# Nanobody variants against a response regulatory domain

The target is a response regulatory domain-containing protein.

Target sequence: MRIVLAEDNDILRKSLSFFLESKGYNVDQFSDGKDALGAIKNNSYDLILTDINMPGISGMEITQYVRQTLNLDIPVIILTSSGVEQTELDSFDIGANEFIAKPVSPAVLLVRINKLLNVRA

Starting nanobody, numbered sequentially along its chain: QLQLVESGGGLVQPGGSLRLSCEASGFTVSDAYMYWYRQAPGKQRELVAFIIGEDFTGYADSVKGRFTISRDNAKNTVYLQMNSLRPEDTAIYYCVTLQIERSGNIAYWGKGTPVTVSS

Computed backbone of the complex, before any changes:
């Protein structure tokens, strides 16, 4: 299982990647949305985990591009900083599958990933 | 006010052990992302270990099997047990926490505790 992790904070990105790899996932990590999109265009991934707020291309824009331009159904989880942001995302109907508020609970993250990857069972 | 106070550093022989402590105030360590970083002279800061939530811990490859991160919630303190120390472990060790704010994830760093491993 290959995961895209797009998160501009180096400390959080590295610890989340380490956590997910310890659970058997292959994680490709990116500090900006442009590089993340580049990888999504050129590779096959099973799940996208992206921060909502990043310089340049946001998690919203990544999701829209994946759904509307690439026409892919890859599960997308967005990390949000507050419930206000989650409400705004729900109102815009951007095509994300799950929203997780920070600080990210490792247990919650695993449950959400497992749910999304097991939907096809 | 958020504070992180490291202690327990010092001079130690190769193969020795030290236990670093990070006492936190202004927040609860069990609700936070807690990290140990280190910076050797002339090098960039690097991740050593972290603890998130109940029991999710991680270690840099260079310290795995030798270092153990833990915490005592009653004392609001995070520990780094360092065993089988090597000269390349010489660095200033920093306690770090991430706080989630409206403007983004904000890292707060302690002042550091120096560790020297030398014969």
């Amino acid at each position: 299982m290959r995961i895209v992790l797009a998160e501009d904070n180096d400390i959080l990105r590295k610890s989340l990647s380490f956590f997910l790899e310890s659970k058997g996932y292959n994680v490709d990590q990116f500090s900006d949305g442009k590089d993340a999109l580049g990888a999504i265009k050129n590779n096959s991934y099973d799940l996208i985990l992206t921060d909502i707020n990043m310089p340049g291309i946001s998690g919203m824009e990544i999701t829209q591009y994946v759904r509307q331009t690439l026409n892919l159904d890859i599960p997308v989880i967005i990390l949000t900083s507050s419930g206000v942001e989650q409400t705004e995302l729900d109102s815009f109907d951007i095509g994300a599958n799950e929203f997780i508020a920070k600080p990210v609970s490792p247990a919650v993250l695993l449950v959400r990933i497992n749910k999304l990857l097991n939907v096809r069972a | 006010q958020l504070q992180l106070v490291e202690s327990g550093g010092g001079l130690v022989q190769p193969g020795g052990s030290l236990r670093l402590s990070c006492e936190a105030s202004g927040f609860t360590v069990s609700d936070a992302y807690m990290y140990w970083y280190r910076q050797a002279p002339g090098k960039q800061r690097e991740l050593v270990a972290f603890i998130i939530g109940e029991d999710f811990t991680g270690y840099a490859d260079s310290v795995k099997g030798r270092f153990t991160i833990s915490r005592d919630n009653a004392k609001n303190t995070v520990y780094l047990q360092m065993n089988s120390l090597r000269p390349e472990d010489t660095a200033i060790y920093y306690c770090v926490t991430l706080q989630i704010e409206r403007s983004g994830n904000i890292a707060y760093w302690g002042k550091g505790t120096p560790v020297t491993v030398s014969s």

All structures and effects on binding here are computed, not measured, and may be mistaken.

## 1. T57→Y and I100→L

Changing T57→Y in CDR2 and I100→L in CDR3 is predicted to diminish binding, so the starting nanobody stays as the reference, the best design so far. T57 only grazes target F18, whereas I100 rests against target S81, K102 and P103. Leucine branches differently from isoleucine and may fit that surface less well. The variant cannot be placed reliably on the target, however, and the bulky tyrosine could also be responsible.

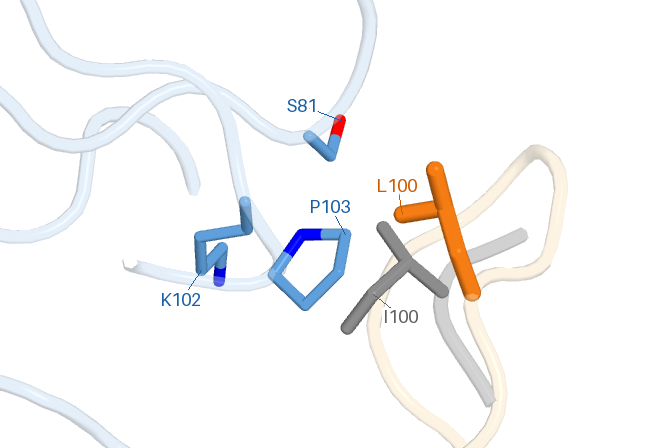
I100→L beside target S81, K102 and P103, with the old side chain gray, the new one orange and the target's residues blue. Throughout, dashed lines are the polar contacts of just the one model drawn; the description keeps to bonds found in a majority of the models.

## 2. F56→N

Predicted affinity falls with the single CDR2 change F56→N. In the reference, the ring lies against target F19, K23, P106 and A107, a largely nonpolar patch. Where the asparagine would sit is uncertain, but a small polar amide is probably a poor substitute for an aromatic ring covering that surface. F56 stays.

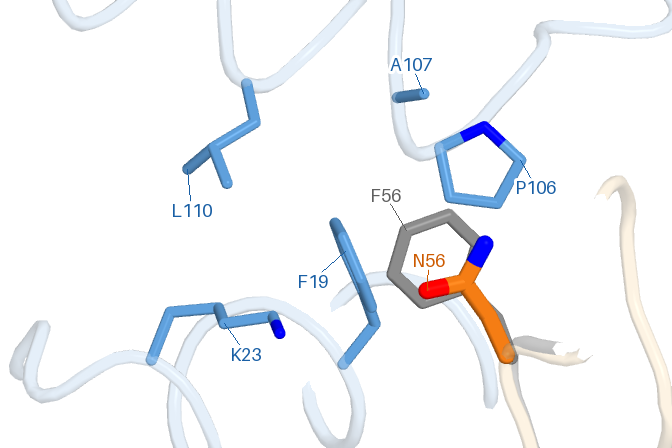
F56→N with target F19, K23, P106 and A107.

## 3. Y33→F and F56→Y

The pair Y33→F in CDR1 and F56→Y in CDR2 is disfavored by the calculation and is dropped. Y33 leans on target L12 and P103 and hydrogen-bonds to the backbone of target V104. Phenylalanine lacks the hydroxyl for such a bond, while tyrosine at 56 brings a hydroxyl to a mostly greasy patch. Either could be costly, and there is no dependable model of the complex to decide between them.

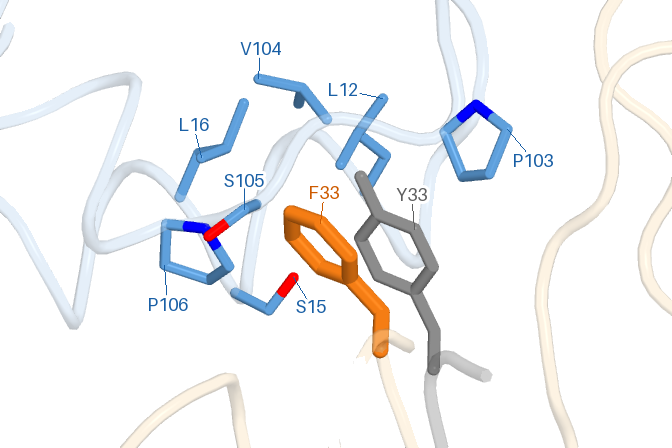
Y33→F among target L12, S15, P103 and V104.

## 4. T57→I, N105→S and A107→L

With T57→I in CDR2 and N105→S and A107→L in CDR3, the nanobody is less likely to bind, by the model. Binder N105 sits against target N9 and hydrogen-bonds to it through its own backbone. Binder T57 and A107 merely brush target F18 and I11, respectively. Serine could in principle keep a backbone bond, and the new arrangement is unresolved, so the contacts offer no clear explanation. The reference stands.

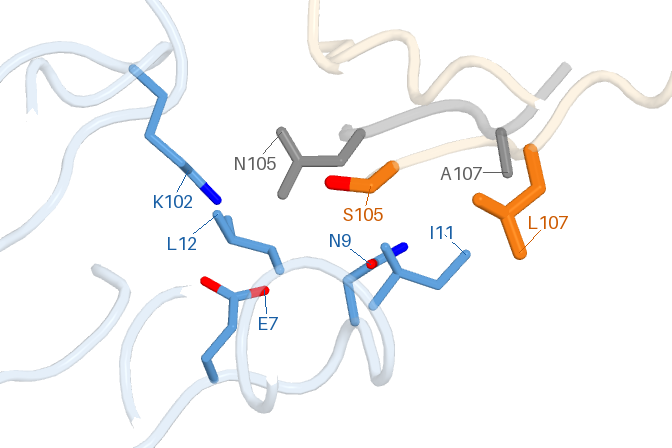
The binder's N105→S and A107→L near target E7, N9, I11 and K102.

## 5. Y33→F and N105→D

Combining Y33→F with N105→D lowers predicted affinity, and neither is kept. Position 33 again loses the hydroxyl that can reach the backbone of target V104, while position 105, beside target N9, acquires a negative charge with little difference in shape. The variant's contacts are uncertain. Y33→F is common to this step and step 3, which casts suspicion on it without isolating it.

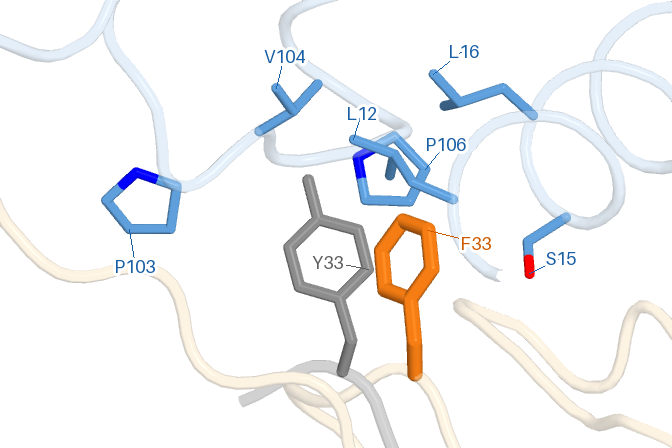
Y33→F with target L12, P103, V104 and P106 around it.

## 6. Y35→N, F50→P and I100→L

The calculation disfavors Y35→N, F50→P and I100→L, one change in each CDR. In the reference, which is retained, Y35 covers target I11 and S15 and hydrogen-bonds to that serine, and F50 continues along the same helix over S15 and F18. No trustworthy placement emerges for the variant. Removing both rings plausibly uncovers the helix, though proline may also distort the binder's backbone, and leucine may alter the fit against target K102 and P103.

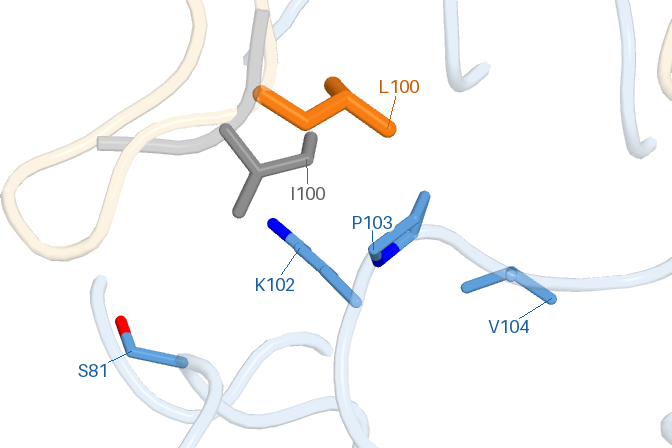
I100→L next to target S81, K102, P103 and V104.

## 7. Y35→S and I52→Y

Y35→S in CDR1 together with I52→Y in CDR2 is predicted to diminish binding, leaving the reference as it is. Serine keeps a hydroxyl but is probably too short to reproduce the tyrosine's contacts with target I11 and S15. I52 nestles against target P106, where a tyrosine might be crowded. Both ideas rest on the old contacts, since the new ones cannot be assigned.

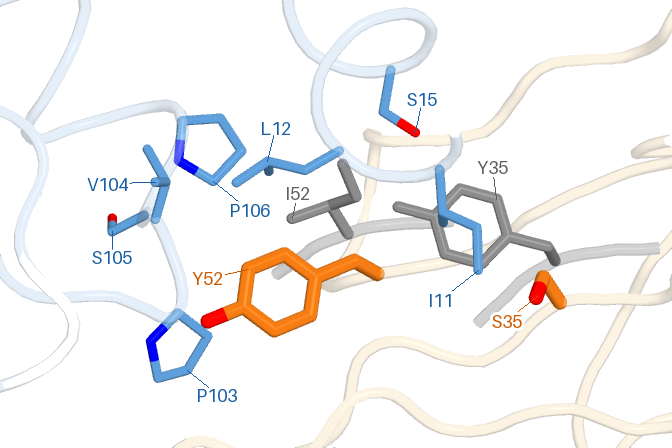
I52→Y and Y35→S with target I11, L12, S15 and P106.

## 8. F56→L, Y59→F and L98→G

Predicted affinity falls sharply when F56→L and Y59→F in CDR2 accompany L98→G in CDR3, and the set is discarded. L98 normally meets target I11 and L12, and glycine leaves no side chain to do so. Leucine at 56 offers less surface to target F19 and P106, while Y59 has only a glancing contact with target F18 to lose. Reduced hydrophobic burial is a reasonable guess, although the variant has no well-defined bound position.

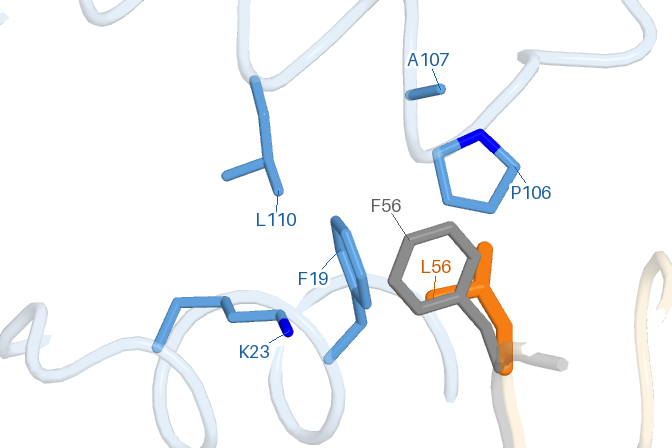
F56→L near target F19, K23, P106 and A107, with the variant laid onto the reference's pose.

## 9. Y33→I, F56→L and N105→H

The model makes a nanobody carrying Y33→I, F56→L and N105→H much less likely to bind. Isoleucine cannot supply the tyrosine's hydrogen bond to target V104, leucine shrinks the side chain facing target F19, and histidine puts a ring beside target N9. With separate parts of the interface disturbed and no reliable structure, the cost cannot be divided among them. The starting design remains the reference.

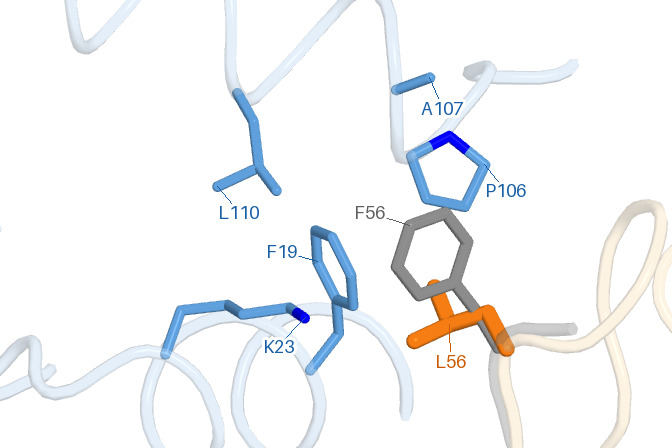
F56→L superimposed on the reference's pose, alongside target F19, K23, P106 and L110.

## 10. E101→Y and N105→D

The CDR3 changes E101→Y and N105→D are predicted to boost binding, and this variant becomes the reference. D105 keeps the contact and backbone hydrogen bond with target N9 and adds a salt bridge to target K102, despite lying close to the target's acidic E7 and D51. Y101 skims target S81, much as the glutamate does. Elsewhere, binder L98 picks up target N9 and binder W109 picks up target I11, while F56 loses target K23 and I100 loses target P103.

The salt bridge is an attractive explanation, but removing the charge at 101 may contribute too. Since aspartate is acceptable here, Y33→F looks the likelier liability in step 5.

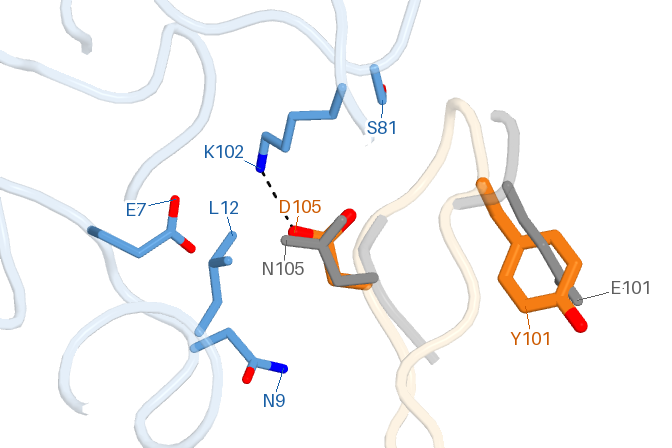
N105→D and E101→Y with target E7, N9, S81 and K102.

## 11. D31→G

Predicted affinity rises with D31→G in CDR1, which is carried into the reference. The aspartate makes only marginal contact with target P103, and glycine has no persistent partner. Binder I100 regains target P103, while W109 slips off target I11. The benefit may be indirect, through a more flexible loop or the removal of a charge, as the contacts at 31 do not account for it.

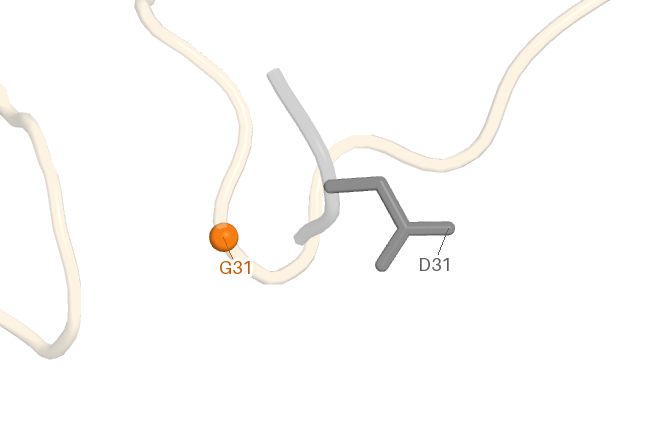
D31→G, with no target residue close enough to be drawn.

## 12. Y33→I and R102→Y

Y33→I in CDR1 with R102→Y in CDR3 is strongly disfavored by the calculation, so the reference holds. Position 33 gives up the ring that meets target L12 and P103, along with the hydroxyl suited to the V104 backbone. Binder R102, which lies along target V84, becomes a stiffer, uncharged residue. The resulting geometry is unclear. Y33→I also features in the large predicted loss of step 9, but in neither case does it come alone.

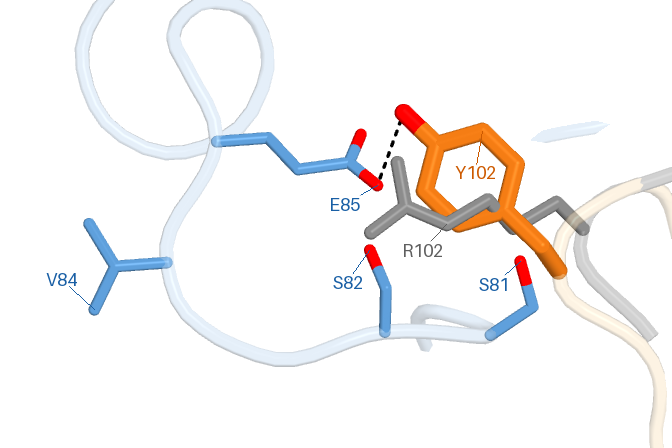
The binder's R102→Y beside target S81, S82, V84 and E85.

## 13. F56→W, V96→W and D105→H

Introducing F56→W in CDR2 with V96→W and D105→H in CDR3 is predicted to diminish binding greatly, and none is adopted. Histidine removes the negative charge that pairs with target K102. The tryptophans add bulk where F56 already fits against target F19 and P106 and where V96 just reaches target I11. Crowding and a lost salt bridge could both matter, but the complex is too uncertain to show either.

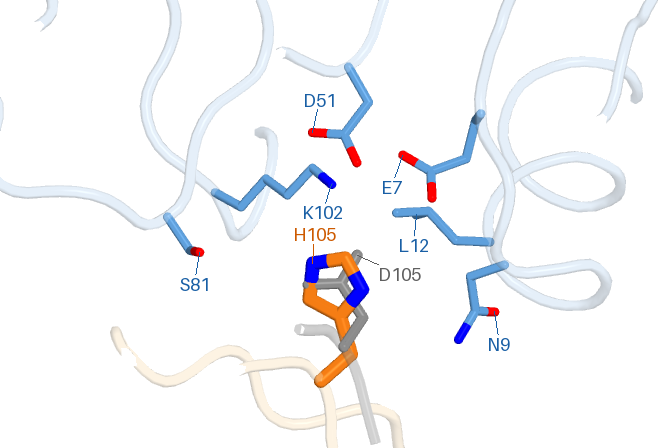
D105→H among target E7, N9, D51 and K102.

## 14. Y35→M, F50→L and F56→R

After Y35→M, F50→L and F56→R, binding is far less likely by the model, and the reference is unchanged. These CDR1 and CDR2 rings line the target helix at I11, S15, F18 and F19. Methionine and leucine remain hydrophobic but offer neither flat faces nor a hydroxyl for target S15, and arginine brings charge to a nonpolar patch. The variant finds no convincing fit, which suggests that the aromatic row matters as a group.

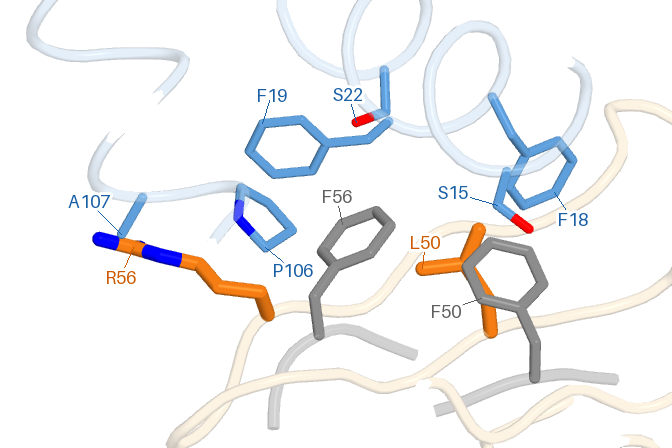
F56→R and F50→L with target S15, F18, F19 and P106.

## 15. Y33→R

Y33→R on its own makes predicted affinity fall steeply, so the tyrosine stays. Here the loss belongs to position 33 alone. The tyrosine combines a ring against target L12 and P103 with a hydrogen bond to the V104 backbone. Arginine can donate hydrogen bonds, but burying its charge between leucine and proline is probably expensive. Its actual contacts are not established.

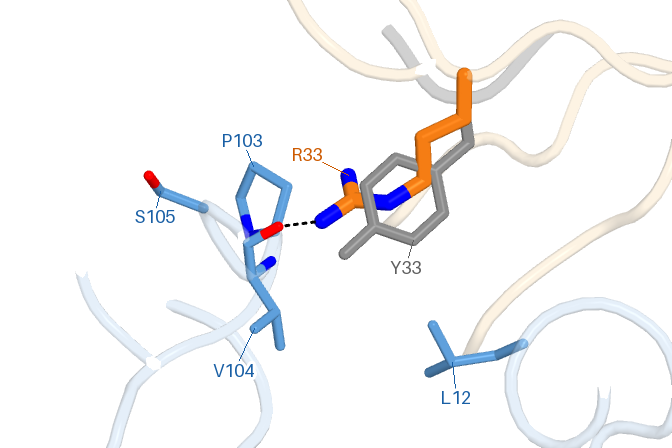
Y33→R facing target L12, P103, V104 and S105.

## 16. Y33→K

The calculation heavily disfavors Y33→K, and it too is set aside. Lysine has a nonpolar stretch that might lie against target L12 and P103, but it is narrow, flexible and charged at the tip, and no credible bound arrangement is found. Taken with the other replacements at 33, this suggests that the site prefers a ring and a neutral hydrogen-bonding group together.

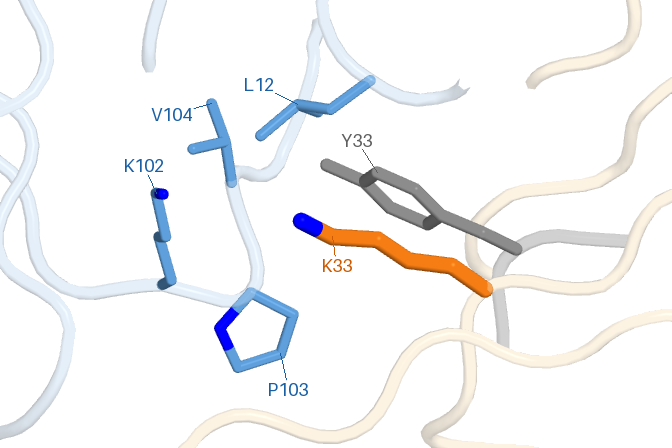
Y33→K near target L12, K102, P103 and V104.

## 17. T57→I, I100→F and Y101→S

T57→I in CDR2 with I100→F and Y101→S in CDR3 is favored by the calculation, and all three enter the reference. F100 keeps the isoleucine's contacts with target K102 and P103 and trades target S81 for L12. S101 lightly touches target S81 and S82, and position 57 has no lasting contact before or after. Around them, binder L98 shifts from target N9 to I11, D105 settles against target K102, and Y33 loses target P103.

A larger ring reaching the hydrophobic L12 is the most plausible source of the gain, although this step does not separate the changes.

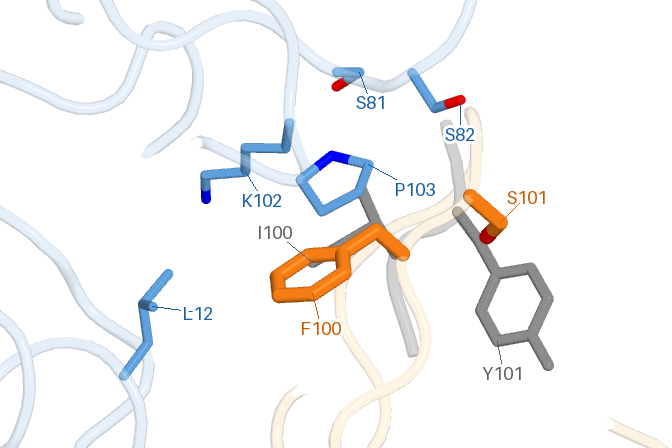
I100→F and Y101→S with target L12, S81, S82, K102 and P103.

## 18. S101→N, R102→Q and D105→R

With S101→N, R102→Q and D105→R in CDR3, predicted affinity falls a long way, and the reference is kept. In that reference, S101 is at the fringe of target S81 and S82, R102 hydrogen-bonds to the backbone of target G83, and D105 pairs with target K102. Arginine at 105 might seem suited to the target's nearby E7 and D51, but it would also put a large cation beside K102. That repulsion or the shorter side chain at 102 may explain the result, though the new contacts cannot be read with confidence.

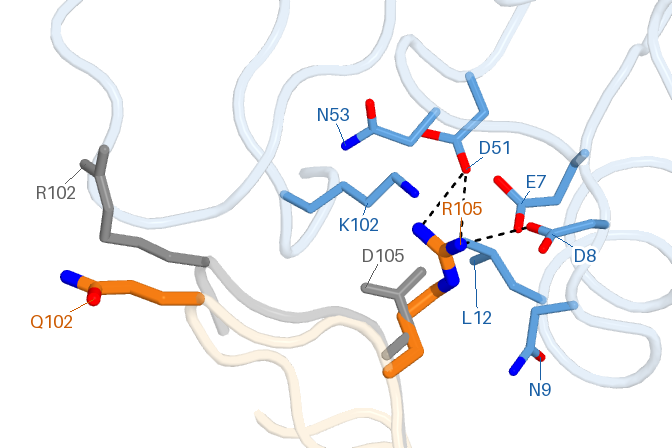
The binder's D105→R and R102→Q with target E7, N9, D51 and K102.

## The resulting design

The best design overall is the one from step 17, which differs from the start by D31→G, T57→I, I100→F, E101→S and N105→D. By the model it is far more likely to bind than the starting nanobody, and its interface is predicted with moderate confidence.

Final sequence: QLQLVESGGGLVQPGGSLRLSCEASGFTVSGAYMYWYRQAPGKQRELVAFIIGEDFIGYADSVKGRFTISRDNAKNTVYLQMNSLRPEDTAIYYCVTLQFSRSGDIAYWGKGTPVTVSS

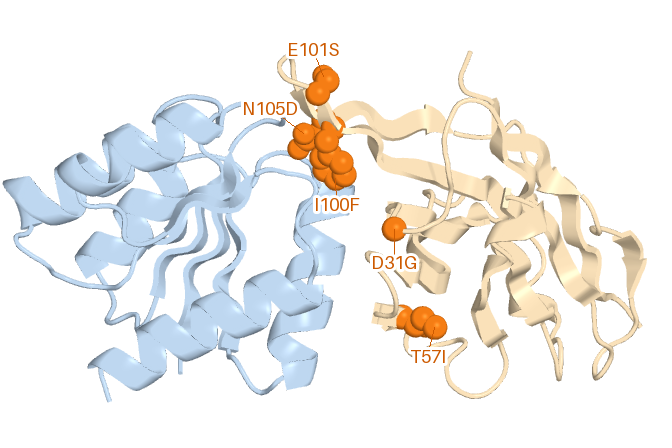
The whole final complex, with the target pale blue, the binder pale orange and the side chains that differ from the start as orange spheres.

## What this target wants from a binder

The predictions favor an aromatic, hydrophobic face along the target helix from I11 to S22. Binder Y35 covers target I11 and hydrogen-bonds to S15, F50 meets target S15 and F18, and F56 ends up against target F18, F19 and S22. Framework Y37 and CDR3 L98 add cover at target I11, L98 also reaches L12, and I52 lies against target P106.

At the target's K102–V104 loop, the calculation prefers tyrosine at binder position 33, with its ring on target L12 and a hydrogen bond to the V104 backbone. The best-ranked CDR3 has phenylalanine at 100, aspartate at 105 to pair with target K102, and arginine at 102 to reach the backbone of target G83, though these positions are tested only in combinations. Glycine is favored over aspartate at 31, apparently for indirect reasons.

The clearest things to avoid, by these predictions, are a positive charge at 33 and a small polar residue at 56. The combined changes also argue against removing the hydroxyl at 33, stripping the rings from 35 and 50, cutting away the side chain at 98, or putting histidine or arginine at 105.